The target is the probable transcriptional repressor TraM.

Target sequence: MNDMGSSEVNDENKEKEARYSVMTKSELEALAVSAIREHRRLLWADQAVYEEWLRASDDPSISGPVLQTLQDEYVARQKRSEAQQEELSDILDALGFVPDVPFDDDN

Starting nanobody, numbered sequentially along the chain: EVQLVESGGGLVQAGGSLRLSCAASGSISNIFYIGWYRQAPGKQRVVVASISSKRFIEYSNSVKGRFTISRDNAKNTVYLQMNSLKPEDTAVYYCWLRLRGGPGYWGQGTQVTVSS

Predicted starting complex, target first:
């Protein structure tokens, strides 16, 4: 049983290069700004879900199935966030600079 | 599990500089995100500087141009160089670090007080 492809990494790189190369600089920059904001949002969401699991794991009244559901969610979110950061890196490489996407900390 | 210890805080006059350090203990093999956060009295803890995968470095508007985040990989230590300090920078500063495939960890914080 052998169903692994032999050149899929090269094909994926070609697809990514082709996708970004047909975009205008303005389109790439808008994509980058959106990806930066998504990265920030995912960081906050991931930590919140992990901390919920952590609190639940220390609570003896929480059922095993509920605990498993929370764990599955935080693991899935970590995988999603790591993949999204990789896409952000690819977008920024194609754009050639990091756009200024301000955020405030004067709460 | 990773433990983080911040140091380098203290009292400084406005216009002065401080360098904060965040030393990680335990095994660190694959960093996803590093951030410096601060919490002023009565306020929420907010990010002021971060390093994401590869070379994506960000600063909040209030510190951009004055603060510099850096990492010494050989020492598993993250730094925050803080120049041109203002009274508004007074806060407890925390380091937060997340490994790939793992959760984030907080340090216990170091106080920075900037007198006018």
């Amino acid at each position: 049983m052998n169903d692994m492809g032999s050149s899929e990494v090269n094909d994926e790189n070609k697809e990514k290069e082709a996708r970004y190369s047909v975009m205008t600089k303005s389109e790439l920059e808008a994509l980058a700004v959106s990806a930066i904001r998504e990265h920030r949002r995912l960081l906050w969401a991931d930590q919140a879900v992990y901390e919920e699991w952590l609190r639940a794991s220390d609570d003896p009244s929480i059922s095993g199935p509920v605990l498993q559901t929370l764990q599955d969610e935080y693991v899935a979110r970590q995988k999603r966030s790591e993949a999204q950061q990789e896409e952000l890196s690819d977008i920024l490489d194609a754009l050639g600079f990091v756009p200024d996407v301000p955020f405030d900390d004067d709460n | 599990e990773v433990q983080l210890v911040e140091s380098g805080g203290g009292l400084v006059q406005a216009g002065g500089s401080l360098r904060l350090s965040c030393a990680a203990s335990g095994s660190i093999s694959n960093i996803f995100y590093i951030g410096w956060y601060r919490q002023a009295p009565g306020k929420q803890r907010v990010v002021v500087a971060s390093i994401s995968s590869k070379r994506f470095i960000e600063y909040s508007n209030s510190v951009k141009g004055r603060f510099t985040i850096s990492r010494d990989n050989a020492k598993n230590t993250v730094y925050l160089q803080m120049n041109s300090l203002k009274p508004e920078d007074t806060a407890v500063y925390y380091c937060w670090l997340r490994l790939r495939g793992g959760p984030g960890y907080w340090g216990q914080g170091t106080q920075v007080t900037v007198s006018s």

All structures here are models, and the effects on binding are predictions from scoring them, not measurements.

## Round 1

Binder R98, in CDR3, forms a salt bridge with target D46 and lies against Q78. What does R98H do?

It ranks worse than the starting design. Histidine hydrogen-bonds to target Q78 but loses the salt bridge, probably because it is shorter and mostly uncharged.

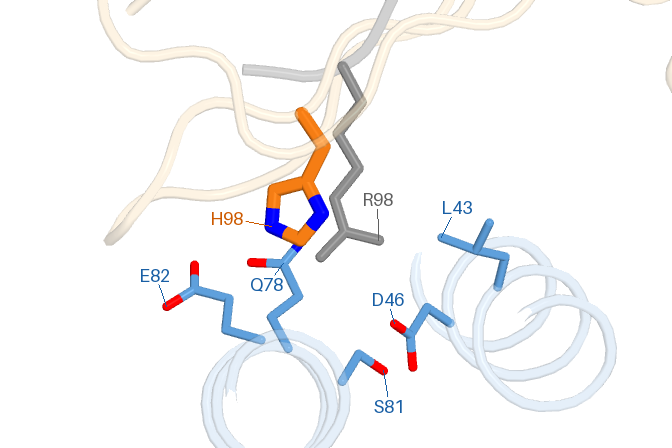
R98H near target D46 and Q78, with the old side chain gray, the new one orange and target residues blue. Only one of the repeated predictions is pictured each time, with dashes for its possible hydrogen bonds; only those that persist from model to model count as bonds in the text.

## Round 2

In CDR2, binder F56 rests against target I36, H39, L88, L92 and V98. How does F56A fare?

It is predicted to be very damaging. The model cannot place the binder reliably, which suggests that a methyl group leaves too much of this largely hydrophobic patch uncovered.

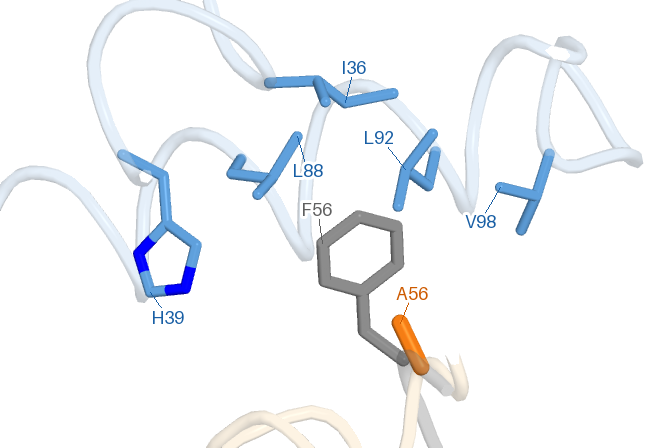
F56A laid onto the earlier design's pose, with target I36, H39, L88, L92 and V98.

## Round 3

Binder F32, in CDR1, contacts target L43, S81, E82 and Q85. Y59 in CDR2 grazes target F103, and the backbone of G101 in CDR3 hydrogen-bonds to target E82. What follows from F32E/Y59I/G101S?

The variant ranks far worse, and its position is uncertain. A glutamate beside target E82 could be repelled, but the substitutions cannot be judged separately.

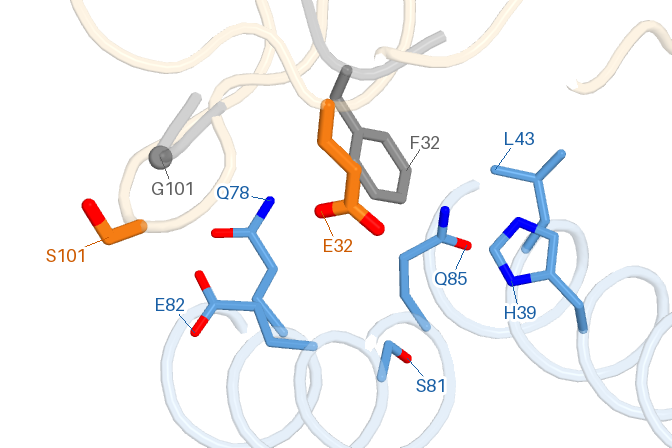
F32E and G101S near target L43, E82 and Q85.

## Round 4

What about F32L alone, replacing the binder's ring among target L43, S81, E82 and Q85?

This is expected to hurt. Leucine keeps the contacts with target E82 and Q85, including a backbone hydrogen bond to Q85, but loses L43 and S81. Being hydrophobic seems insufficient without the ring's reach.

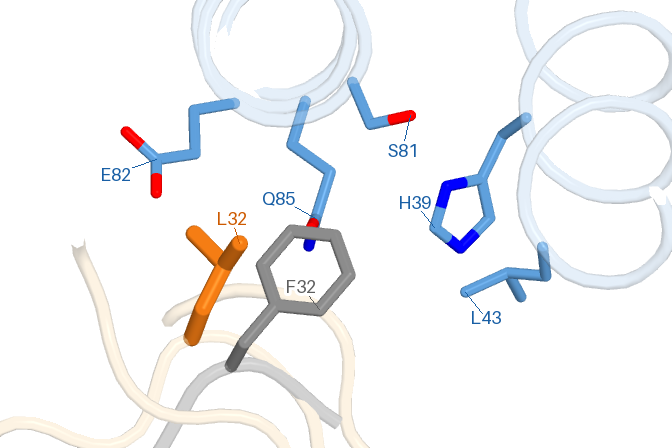
F32L among target L43, S81, E82 and Q85.

## Round 5

Binder Y33 in CDR1 touches target L43, S52 in CDR2 hydrogen-bonds to target H39, and R100 in CDR3 meets target E82 and Q85. Where does Y33G/S52N/R100S rank?

It is far inferior by the score. G33 has no stable contact, N52 leans on target Q85 instead of bonding to H39, and S100 only brushes E82. Gains at binder Y37 and W96 apparently cannot offset these combined losses.

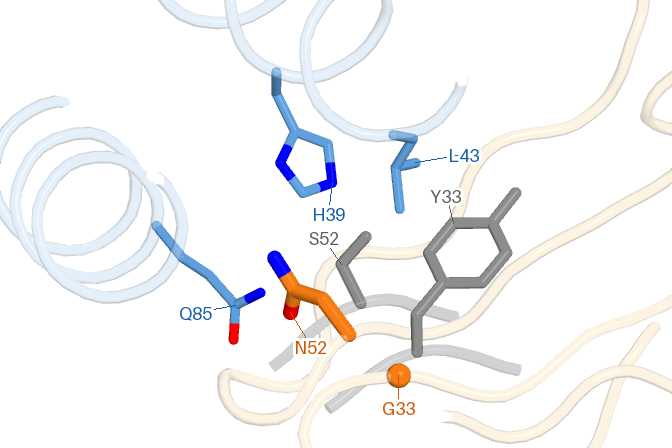
S52N and Y33G with target H39, L43 and Q85.

## Round 6

F32N/R98Q/G102R alters the binder's ring beside target L43, its salt bridge to D46 and a CDR3 glycine whose backbone bonds to Q78. What is the result?

The combination is predicted to be very harmful, and no dependable binding geometry emerges. Losing the ring and the salt bridge may both matter, though neither is isolated here.

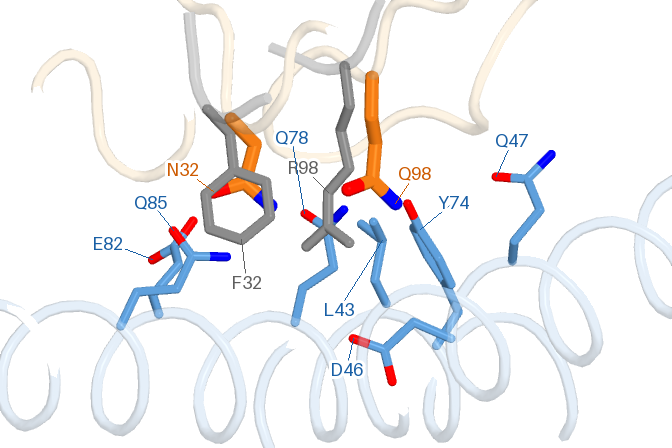
R98Q and F32N near target L43, D46, Q78 and Q85.

## Round 7

Binder F56 covers the patch around target L92, E58 in CDR2 pairs with target R40, and P103 in CDR3 sits against target Y50. How does F56L/E58Y/P103L compare?

It ranks far worse, with no settled placement. The loss of the charge pair, the smaller side chain at 56 and a looser CDR3 are all possible causes.

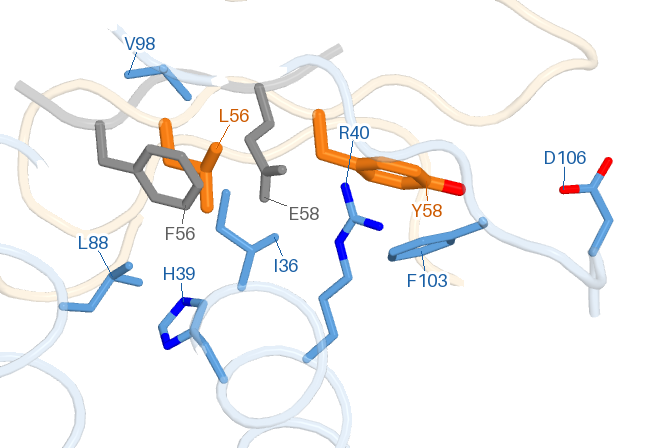
F56L and E58Y near target I36, R40, L88 and V98.

## Round 8

What happens with F32W/R98Q/G101A, which changes the binder's contact with target L43, its salt bridge to D46 and the glycine bonded to E82?

It is expected to hurt badly, and the modelled complex is unreliable. Tryptophan may be too bulky, but removing the positive charge or stiffening the loop could equally be responsible.

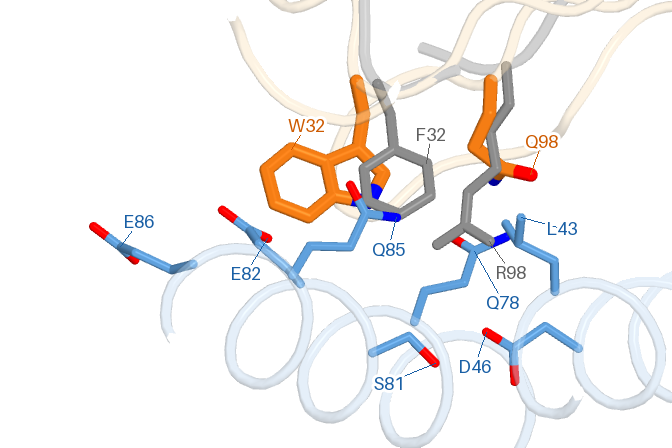
F32W and R98Q near target L43, D46, E82 and Q85.

## Round 9

Binder Y33 lies against target L43. What is the effect of Y33K?

The substitution is inferior by the score. Lysine still touches target L43 and adds a hydrogen bond to H39, while binder S52 loses its own bond to H39. The new bond may therefore just replace an old one, with a flexible chain covering leucine less well than a ring.

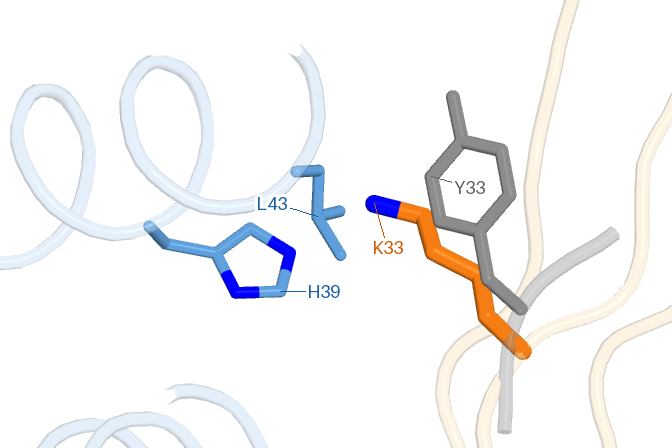
Y33K beside target H39 and L43.

## Round 10

Binder R100 contacts target E82 and hydrogen-bonds to Q85. How does R100Y fare?

It is predicted to be advantageous and becomes the best design so far. Tyrosine stays against target E82, without the Q85 bond in this model. Elsewhere, binder F32, Y37 and W96 gain contact with target H39, W44 and L43 respectively, while F56 loses H39 and L88. The ring may seat the binder better against the helices, although the contacts give no clear explanation.

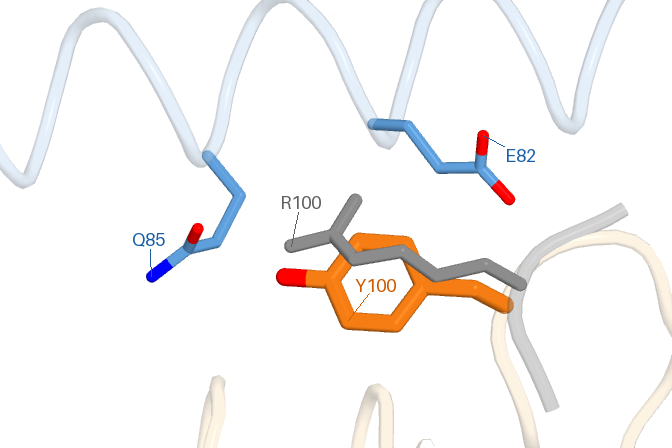
R100Y beside target E82 and Q85.

## Round 11

In the R100Y design, CDR3's W96 touches target L43, W44 and Q47, while the backbones of G101 and G104 bond to target E82 and Q47. What does W96S/G101N/G104S do?

It ranks far worse than the best design so far, and the binder's location becomes uncertain. Removing a large ring and replacing flexible glycines could each disturb the loop's fit.

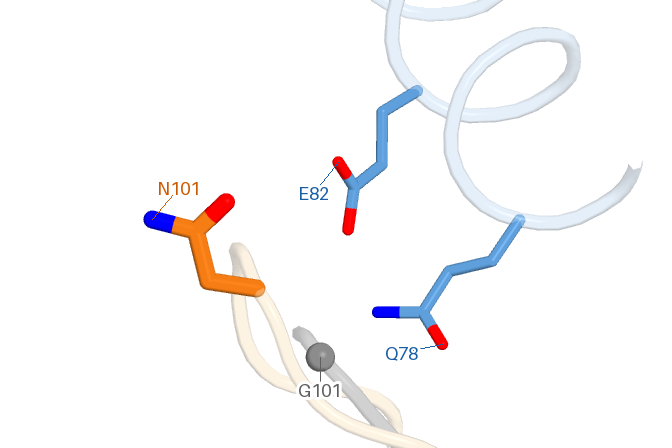
G101N near target Q78 and E82.

## Round 12

Binder F32 now touches target H39 as well as L43, S81, E82 and Q85. S50 in CDR2 skims target F103, and Y100 rests on target E82. What comes of F32Y/S50V/Y100T?

The set is predicted to be very damaging. With no trustworthy model of the complex, the penalty cannot be assigned to any one substitution.

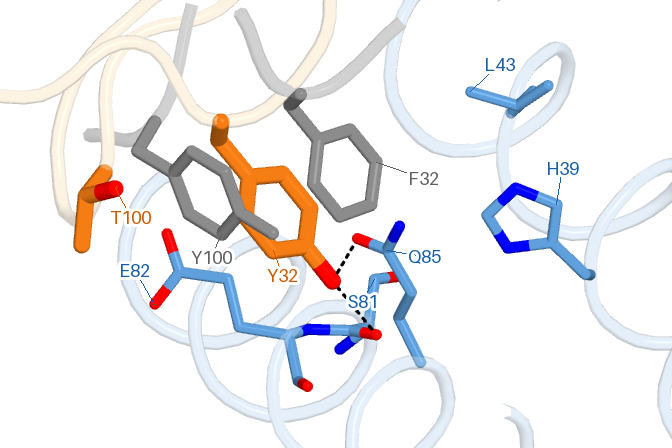
F32Y and Y100T near target H39, L43, E82 and Q85.

## Round 13

Binder Y33 meets target L43, S52 bonds to target H39, and R55 in CDR2 forms a salt bridge with target D93. Where does Y33A/S52L/R55G land?

It is far inferior by the score. Alanine still touches target L43, but leucine only skirts I36, H39, L92 and V98, and glycine makes no lasting contact. Giving up polar interactions for so little packing is a plausible cause.

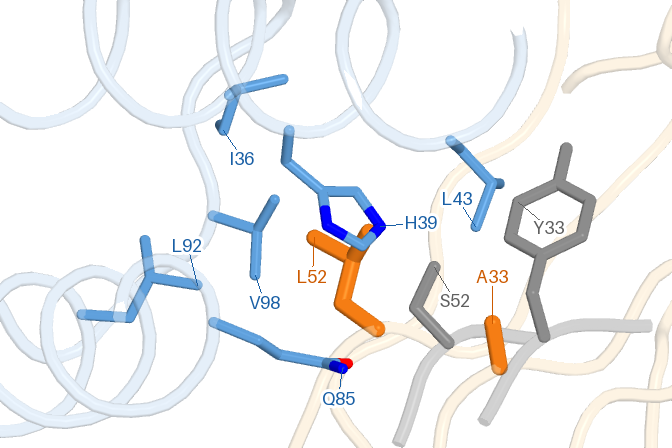
S52L and Y33A near target I36, H39, L43 and L92.

## Round 14

Binder S53 in CDR2 hydrogen-bonds to target Q85, R98 pairs with target D46, and the G102 backbone bonds to target Q78. How does S53Q/R98H/G102N rank?

It ranks far worse. Q53 bonds to target Q85 and E86, and both H98 and the N102 backbone bond to Q78. Yet the D46 salt bridge disappears, as in round 1, along with the helix contacts gained in round 10. Added hydrogen bonds seem a poor exchange for these.

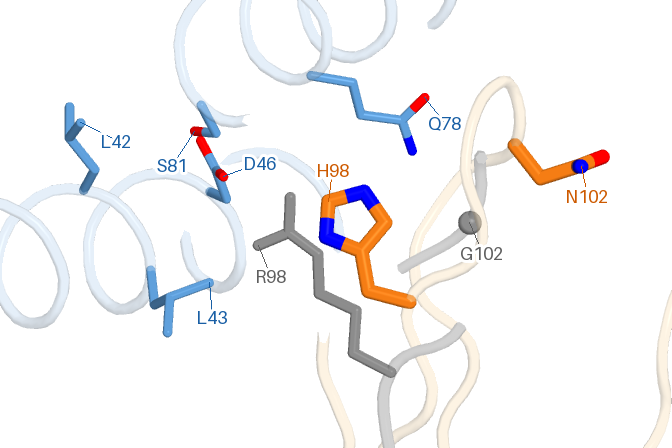
R98H and G102N near target D46 and Q78.

## Round 15

What does F32S do on its own, at the binder position touching target H39, L43, S81, E82 and Q85?

It is predicted to be very harmful, leaving no convincing placement. Serine probably fills too little of the space between these helices, consistent with the milder penalty for leucine.

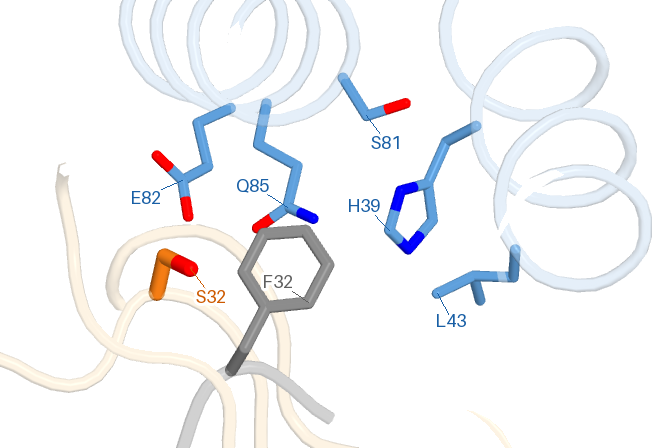
F32S among target H39, L43, S81, E82 and Q85.

## Round 16

R98E reverses the charge of the binder residue paired with target D46. What follows?

It is expected to hurt greatly. Glutamate hydrogen-bonds to target Q78, the binder shifts, and its G101 and G102 lose their backbone bonds to target E82 and Q78. Repulsion from D46 would explain a larger penalty than histidine incurred.

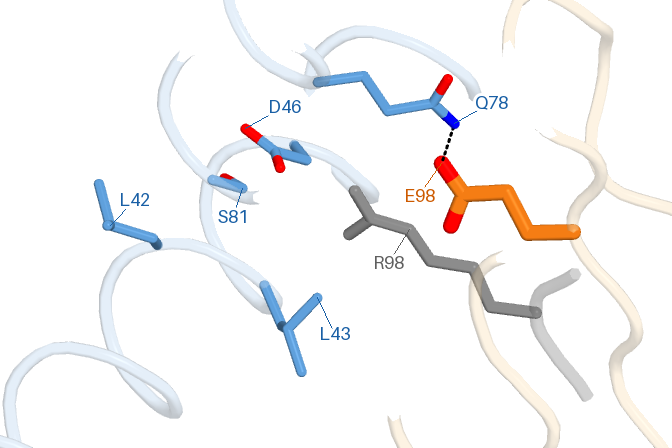
R98E near target D46 and Q78.

## Round 17

F32V/S50M/G102S changes the binder's ring beside target L43, the serine grazing F103 and the glycine bonded to Q78. What is the outcome?

The variant ranks far worse and cannot be positioned with confidence. A small side chain at 32 fits the pattern of rounds 4 and 15, though the other substitutions may contribute.

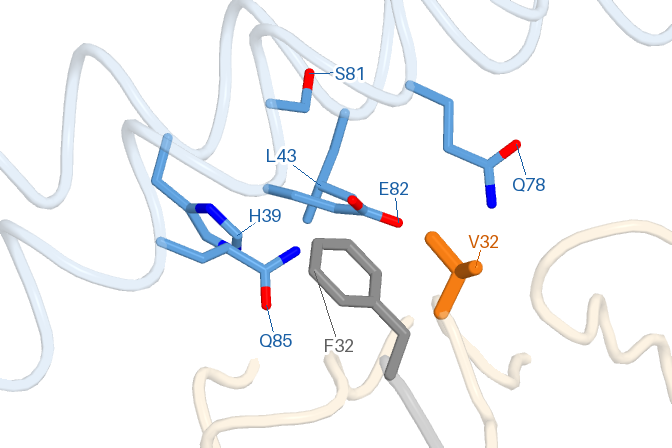
F32V among target H39, L43, E82 and Q85.

## Round 18

Binder F32 sits among target H39, L43, S81, E82 and Q85, Y59 lightly touches target F103, and Y105 in CDR3 has no consistent contact. How does F32Y/Y59W/Y105W fare?

It is superior by the score and is carried forward as the best design so far. Y32 keeps the ring's contacts with target H39, L43, E82 and Q85 and hydrogen-bonds to the S81 backbone. W59 and W105 only graze target F103 and Y50. The new bond is a plausible source of the gain, but no variant isolates it. Since round 12 also included F32Y, its penalty more likely involved S50V or Y100T.

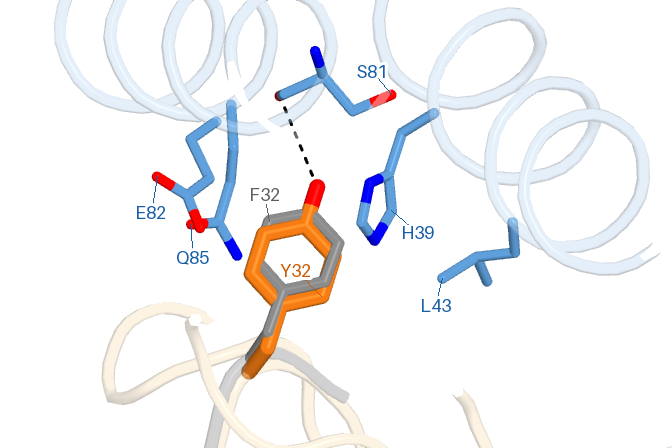
F32Y among target H39, L43, S81, E82 and Q85.

## Round 19

Binder S52 touches target H39 and hydrogen-bonds to it. What does S52F do?

It is predicted to be tolerated, ranking about the same, and is not kept. Phenylalanine contacts target H39, L88 and L92 but cannot make serine's hydrogen bond. Binder Y32 also loses contact with H39, and Y100 loses a bond to Q85 present in the round 18 model. Gains and losses appear to cancel.

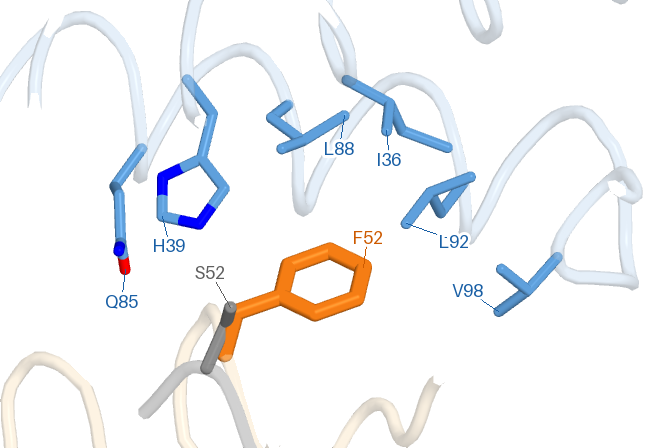
S52F near target H39, L88 and L92.

## What the predictions favor

The best design overall carries F32Y/Y59W/R100Y/Y105W. It ranks far better than the start, and its interface is modelled with confidence.

Final sequence: EVQLVESGGGLVQAGGSLRLSCAASGSISNIYYIGWYRQAPGKQRVVVASISSKRFIEWSNSVKGRFTISRDNAKNTVYLQMNSLKPEDTAVYYCWLRLYGGPGWWGQGTQVTVSS

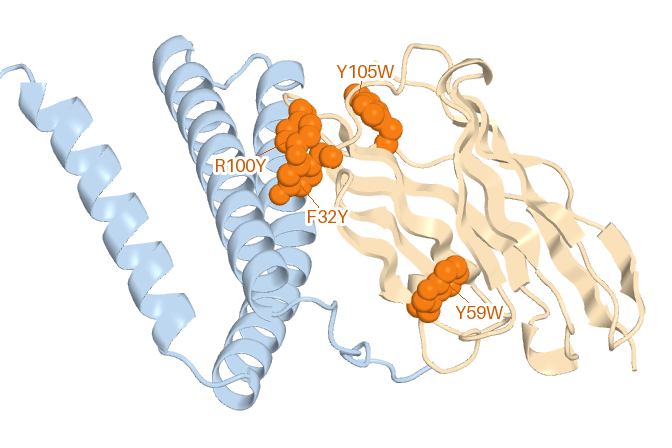
The whole final complex, with the target pale blue, the binder pale orange and side chains that differ from the start as orange spheres.

The predictions favor aromatic side chains against TraM's helices. Binder position 32 suits phenylalanine or tyrosine between target H39, L43, E82 and Q85. F56 covers the hydrophobic patch at target L88, L92 and V98. Tyrosine is preferred to lysine at 33, beside target L43, and to arginine at 100, beside target E82. Position 52 accepts either serine or phenylalanine.

They also favor arginine at binder position 98, opposite target D46. The final model has further salt bridges from binder R55, E58 and K64 to target D93, R40 and D100, and sets binder W96 against target W44 and Q47. None of these was changed alone, nor were the CDR3 glycines, so keeping them is prudent but less firmly supported.

The changes to avoid, by these predictions, are shrinking the rings at 32 or 56, removing or reversing the charge at 98, and trading established contacts for a new hydrogen bond.